Stepwise mutation of a nanobody against a four helix bundle protein

The target is a four helix bundle protein from the Patescibacteria group, possibly one domain of it: MQSFKELIVWQRAMELVREVYKASAKLPNTEMYGLTNQMRRCAVSIPSNIAEGRKRGTQRDFTQFLRIADGSAAELETQILLACDLYQVKEFERSKELLSEVQKMLGAIIRTFSLQAASYKLPARKKQHA

The starting binder is a nanobody (VHH): QLQLQESGPGLVKPSETLSLTCTVSGGSVSDRRAFWGWIRQPPGKGLEWIGHIYYNGSTLYEPSLENRVTISVDTSKNQFSLKLSSVTAADTAVYYCARVDYDSDFDHRGQGTLVTVSS

Residues are numbered sequentially along each chain, without an antibody scheme. Every structure and binding outcome here comes from computation rather than experiment.

The starting site is largely helical. The nanobody's CDR1 and CDR3 lie along target Lys104 to Arg111, a stretch with basic ends and a nonpolar middle, while CDR2 gathers around target Ile8. Framework Trp49 rests on target Thr112 and Phe113, and framework Glu66 forms a salt bridge with target Arg54. Each step mutates the incumbent, the best design so far.

Step 1 puts methionine in place of Phe35 in CDR1, and engagement with the target likely remains steady. Phe35 sits against target Ala108 and Ile109. Methionine might suit that nonpolar patch too, but the variant cannot be placed reliably, and phenylalanine stays.

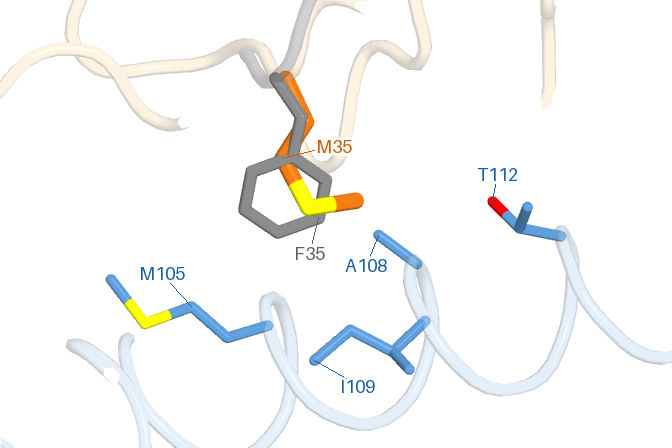
Methionine in place of Phe35, with the old side chain gray, the new one orange, and target Met105, Ala108, Ile109 and Thr112 blue. Dashes in these pictures mark polar contacts in a single prediction; the description keeps to bonds found in a majority of the models.

With arginine in place of Ser104 in CDR3, in step 2, affinity will probably decrease. The serine's backbone hydrogen bonds to target Arg111. A second positive charge there may be repelled, although the variant's pose is uncertain. Serine stays.

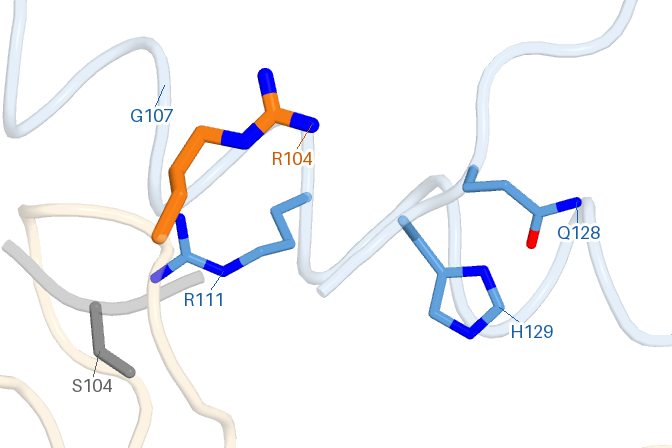
Arginine in place of Ser104, overlaid on the earlier pose beside target Gly107, Arg111, Gln128 and His129.

When it comes to step 3, aspartate in place of Phe106 in CDR3, predicted binding gets better. The ring touches target Ala130, whereas aspartate has no consistent partner, so the contacts do not explain the gain. An acid may simply suit the target's basic C-terminal region. This variant becomes the incumbent.

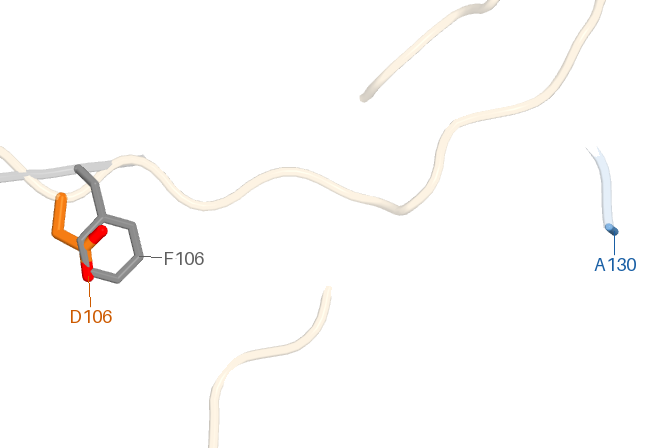
Aspartate in place of Phe106, near target Ala130.

Step 4 combines tyrosine in place of Phe35 with glutamine in place of Tyr102 in CDR3, and the binder is expected to underperform the incumbent. Tyr35 still meets target Ala108 and Ile109. Gln102 keeps target Lys104 and Met105 but loses Ala108, while nanobody Val100 gains target Arg111 and Thr112. Neither mutation can be singled out, and both are dropped.

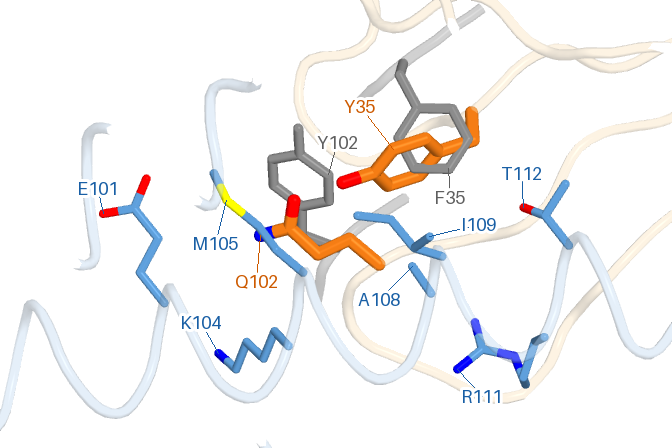
Glutamine in place of Tyr102 and tyrosine in place of Phe35, with target Lys104, Met105, Ala108 and Ile109.

Step 5 introduces arginine in place of Tyr55 in CDR2 and proline in place of Asp103 in CDR3, and engagement likely fades sharply. In the incumbent, Tyr55 lies against target Ile8 and hydrogen bonds to target Arg12, and Asp103 forms a salt bridge with target Lys104. No dependable pose emerges, but arginine could repel Arg12, and proline removes the acid while constraining the loop. Neither is kept.

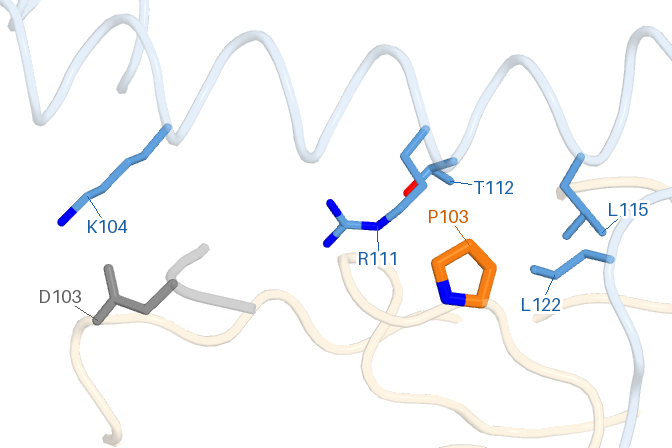
Proline in place of Asp103, overlaid on the earlier pose with target Lys104, Arg111, Thr112 and Leu115.

In step 6, with valine in place of Thr59 in CDR2 and isoleucine in place of Asp103, affinity will probably decrease greatly. Thr59 bonds to target Gln2 through its backbone, which valine could also do, whereas isoleucine cannot form a salt bridge with target Lys104. The lost charge is a plausible cause, but the pose is unresolved and the effects are not separated. The incumbent stands.

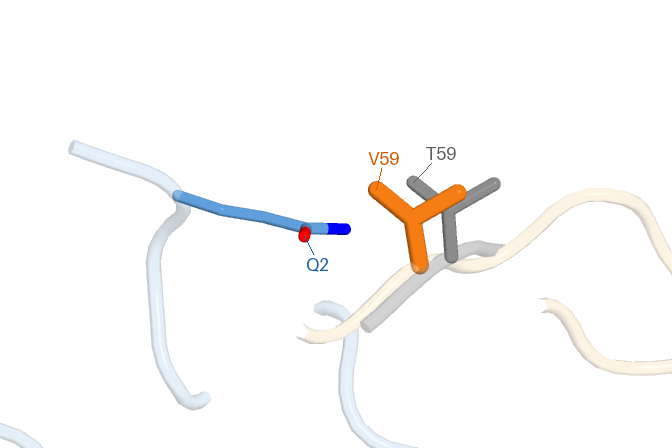
Valine in place of Thr59, beside target Gln2.

As for step 7, glutamate in place of Asp103 and glutamine in place of Asp107 in CDR3, modelled binding gets worse. The two aspartates pair with target Lys104 and Arg111, respectively. Lengthening one and neutralizing the other could disturb either bridge, though the new geometry is uncertain. Both aspartates stay.

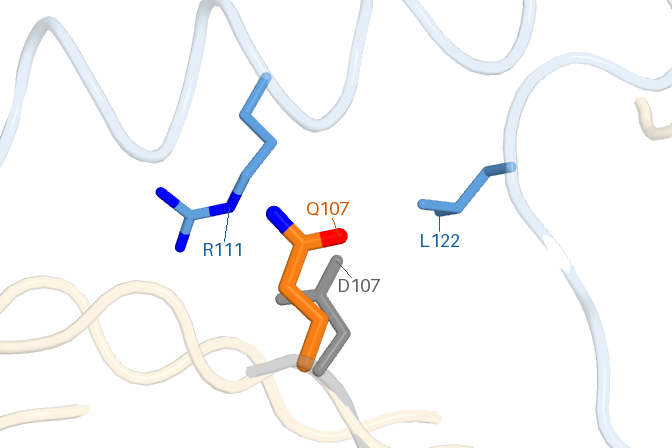
Glutamine in place of Asp107, overlaid on the earlier pose near target Arg111 and Leu122.

Step 8 tests tyrosine in place of Phe35 alone, and the binder is predicted to fall far behind the incumbent. It has no reliable pose. In this background, the added hydroxyl may be hard to accommodate where phenylalanine meets target Ala108 and Ile109. The mutation is set aside.

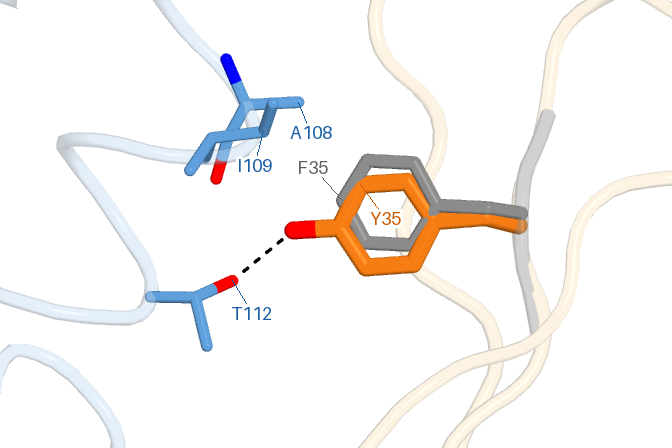
Tyrosine in place of Phe35, with target Ala108, Ile109 and Thr112.

Step 9 puts aspartate in place of Ser104, and engagement likely remains steady. The backbone hydrogen bond to target Arg111 disappears with no stable replacement. That bond therefore seems dispensable, and arginine's earlier cost may reflect charge or bulk. Serine is retained.

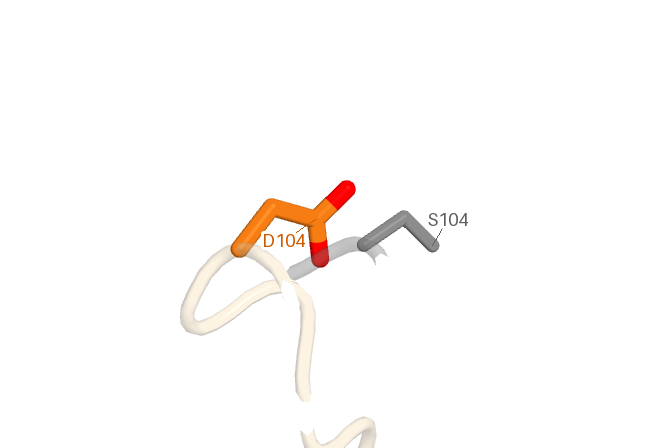
Aspartate in place of Ser104, with no target residue close enough to draw.

With glutamine in place of Tyr54 in CDR2, in step 10, affinity will probably increase. Both side chains touch target Ile8, but the nanobody shifts: its Pro63 reaches target Gln59, and its Tyr102 now contacts and hydrogen bonds to target Glu101. The slimmer side chain may permit a better overall fit. Gln54 is carried forward.

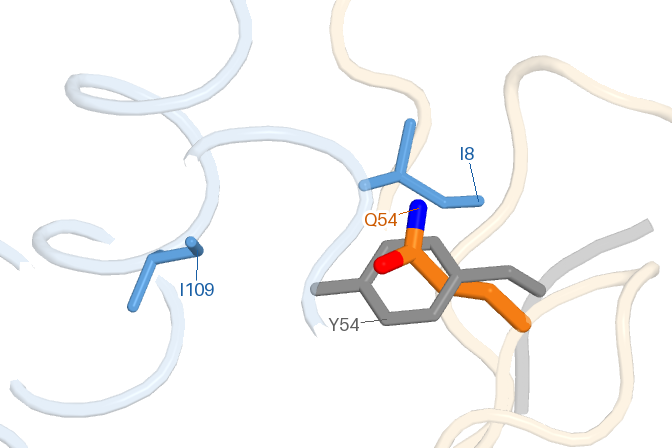
Glutamine in place of Tyr54, with target Ile8 and Ile109.

When it comes to step 11, valine in place of Tyr102, computed binding stays about where it was. Valine gives up target Glu101, hydrogen bond included, but remains against target Lys104 and Met105. A compact nonpolar side chain appears sufficient in this setting. The incumbent keeps tyrosine.

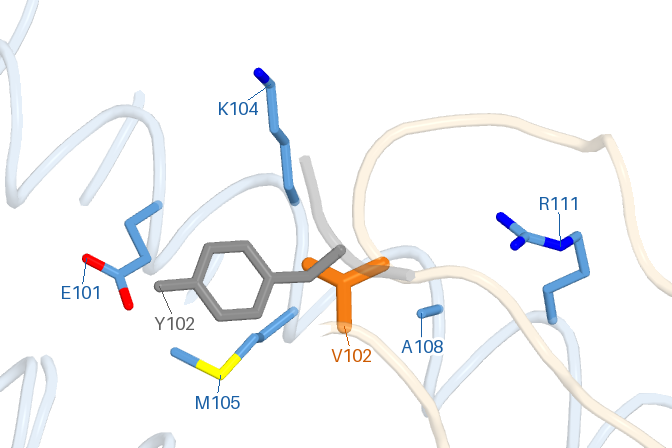
Valine in place of Tyr102, with target Glu101, Lys104 and Met105.

As long as it carries step 12's glutamates in place of Tyr102 and Asp107, the binder is expected to underperform the incumbent by a wide margin. Glu102 keeps target Lys104 and gains a backbone hydrogen bond to Arg111, but loses Glu101 and Met105. Glu107 meets target Leu115, whereas Asp107 currently has no stable partner. The pose shifts, separating nanobody Pro63 from target Gln59 and nanobody Glu66 from target Met1. Repulsion from target Glu101 may contribute, and both mutations are dropped.

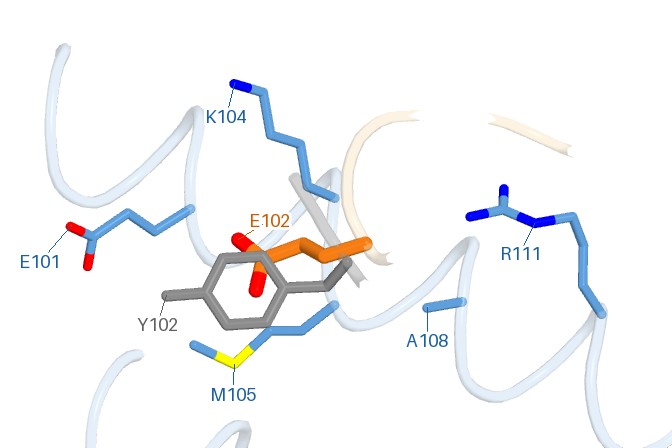
Glutamate in place of Tyr102, with target Glu101, Lys104, Met105 and Arg111.

Step 13 isolates glutamine in place of Asp107, and engagement likely fades. Aspartate has no lasting contact in this pose and glutamine only grazes target Leu115, so the contacts explain little. Longer-range attraction to the target's basic residues may favor the acid, which stays.

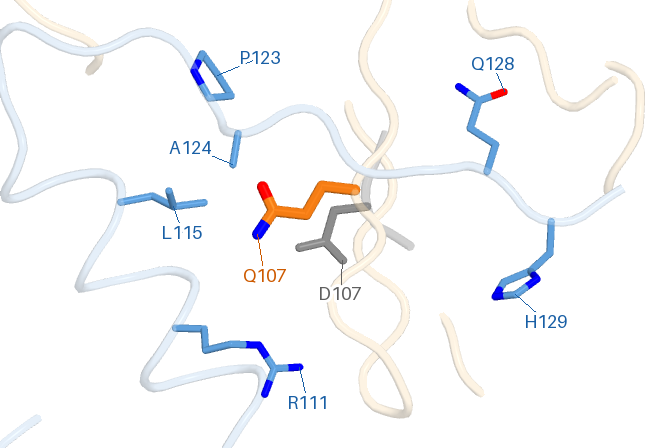
Glutamine in place of Asp107, with target Arg111, Leu115, Pro123 and Ala124.

In step 14, with tyrosine in place of Phe35 and phenylalanine in place of His108 in CDR3, affinity will probably increase. Tyr35 preserves the contacts with target Ala108 and Ile109. His108 has no regular partner, but Phe108 lies against target Lys121 and Pro123. As the pose shifts, nanobody Leu2 meets target Pro123, Ile39 meets target Leu115, and Gln3 hydrogen bonds to the backbone of target Ala124. The new ring may help secure the target's tail. However, Phe108 is not tested alone, and Gln54 has arrived since step 8, so the credit cannot be divided. Both mutations are carried forward.

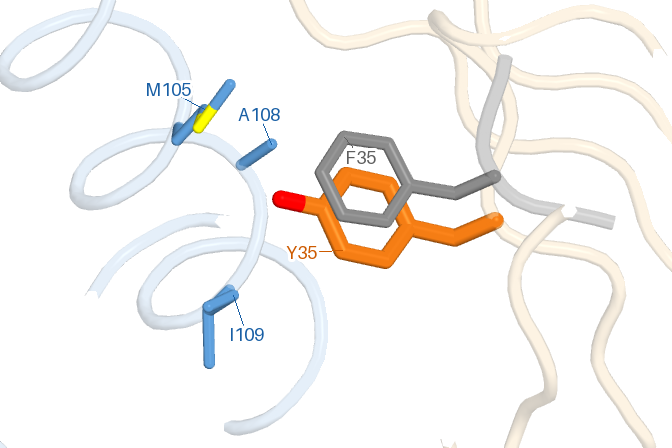
Tyrosine in place of Phe35, with target Met105, Ala108 and Ile109.

As for step 15, phenylalanine in place of Tyr102, predicted binding gets worse. The ring still touches target Lys104 and Met105 but loses both its contact and its hydrogen bond with Glu101. Nanobody Leu2 also leaves target Pro123, and nanobody Ile39 and Leu47 leave target Leu115. Since valine loses Glu101 without evident cost in step 11, the penalty may reflect the newer pose or these distant losses. Tyrosine stays.

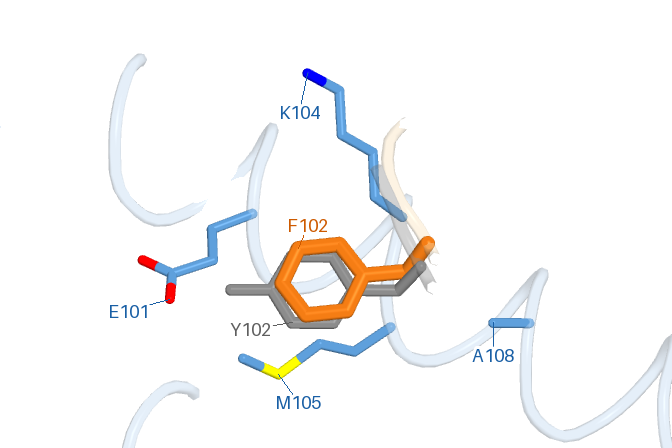
Phenylalanine in place of Tyr102, with target Glu101, Lys104, Met105 and Ala108.

Step 16 brings tyrosine in place of Thr59 and asparagine in place of Asp101 in CDR3, and with both included the binder is predicted to outbind the incumbent. Tyr59 retains the backbone hydrogen bond to target Gln2 and also rests against that residue. Asn101 makes a backbone hydrogen bond to target Arg111, which Asp101 by now only brushes. Either gain might offset the loss of nanobody Leu2 from target Pro123 and of nanobody Ile39 from target Leu115. Both mutations are kept.

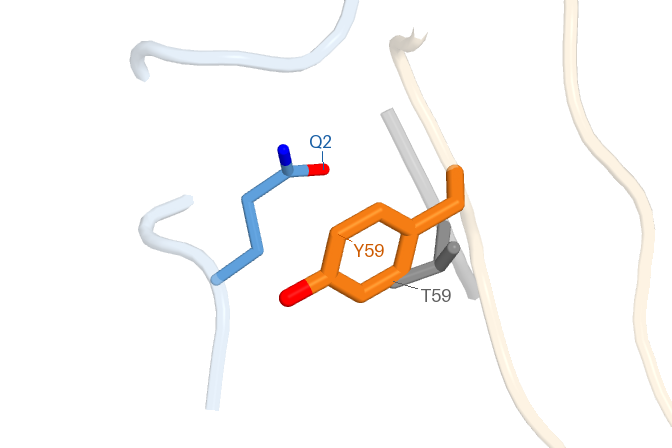
Tyrosine in place of Thr59, beside target Gln2.

Step 17 puts asparagine in place of Ser58 in CDR2, and engagement likely fades sharply. Both residues hydrogen bond to the backbone of target Glu6, but nanobody Asn56 loses target Ile8. The larger side chain may displace the loop, though this modest change hardly explains so large a drop. Serine stays.

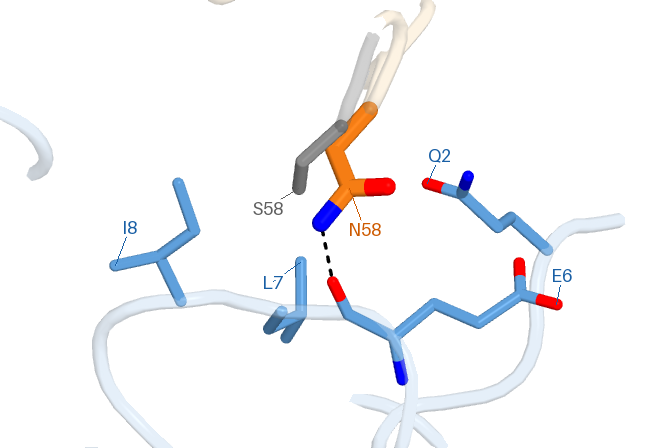
Asparagine in place of Ser58, with target Gln2, Glu6, Leu7 and Ile8.

The best design is that of step 16, carrying Tyr35, Gln54, Tyr59, Asn101, Asp106 and Phe108. Its interface is modelled with confidence, and it is predicted to bind far better than the starting nanobody.

Its sequence is: QLQLQESGPGLVKPSETLSLTCTVSGGSVSDRRAYWGWIRQPPGKGLEWIGHIQYNGSYLYEPSLENRVTISVDTSKNQFSLKLSSVTAADTAVYYCARVNYDSDDDFRGQGTLVTVSS

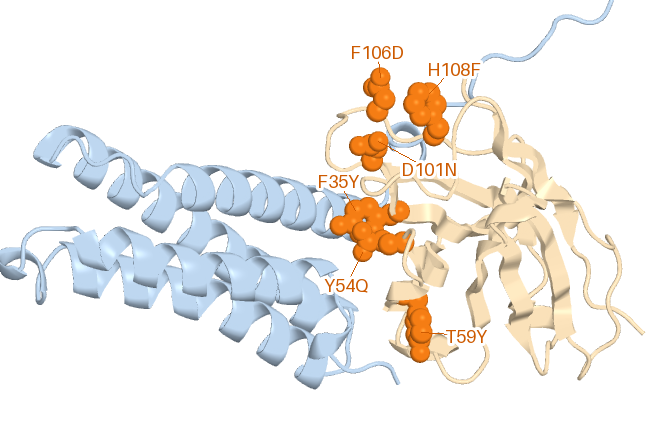
The whole final complex, with the target pale blue, the binder pale orange, and side chains that differ from the start as orange spheres.

The predictions favor an acidic CDR3 facing the target's basic residues. In the final model, nanobody Asp103, Asp106 and Asp107 pair with target Lys104, Lys121 and Arg111, respectively, and the backbones of Asn101 and Ser104 also bond to that arginine. Aromatic side chains supply much of the packing: Trp49 on target Thr112, Phe113 and Leu115, Tyr102 on target Glu101, Lys104 and Met105, and Phe108 on target Lys121 and Pro123. Framework Glu66 keeps its bridge to target Arg54, although neither it nor Trp49 is varied. Nanobody position 35 suits a largely nonpolar side chain against target Ala108 and Ile109, with tyrosine favored only in a design that also has Gln54 and Phe108. In CDR2, the preference is for glutamine at 54 beside target Ile8 and a small serine at 58 beside target Glu6, while Tyr59 is supported only together with Asn101. The predictions argue against arginine at nanobody position 104, asparagine at 58, glutamine at 107, phenylalanine at 102 in the later pose, and the tested pairs that replace Asp103 or put glutamine or glutamate at 102.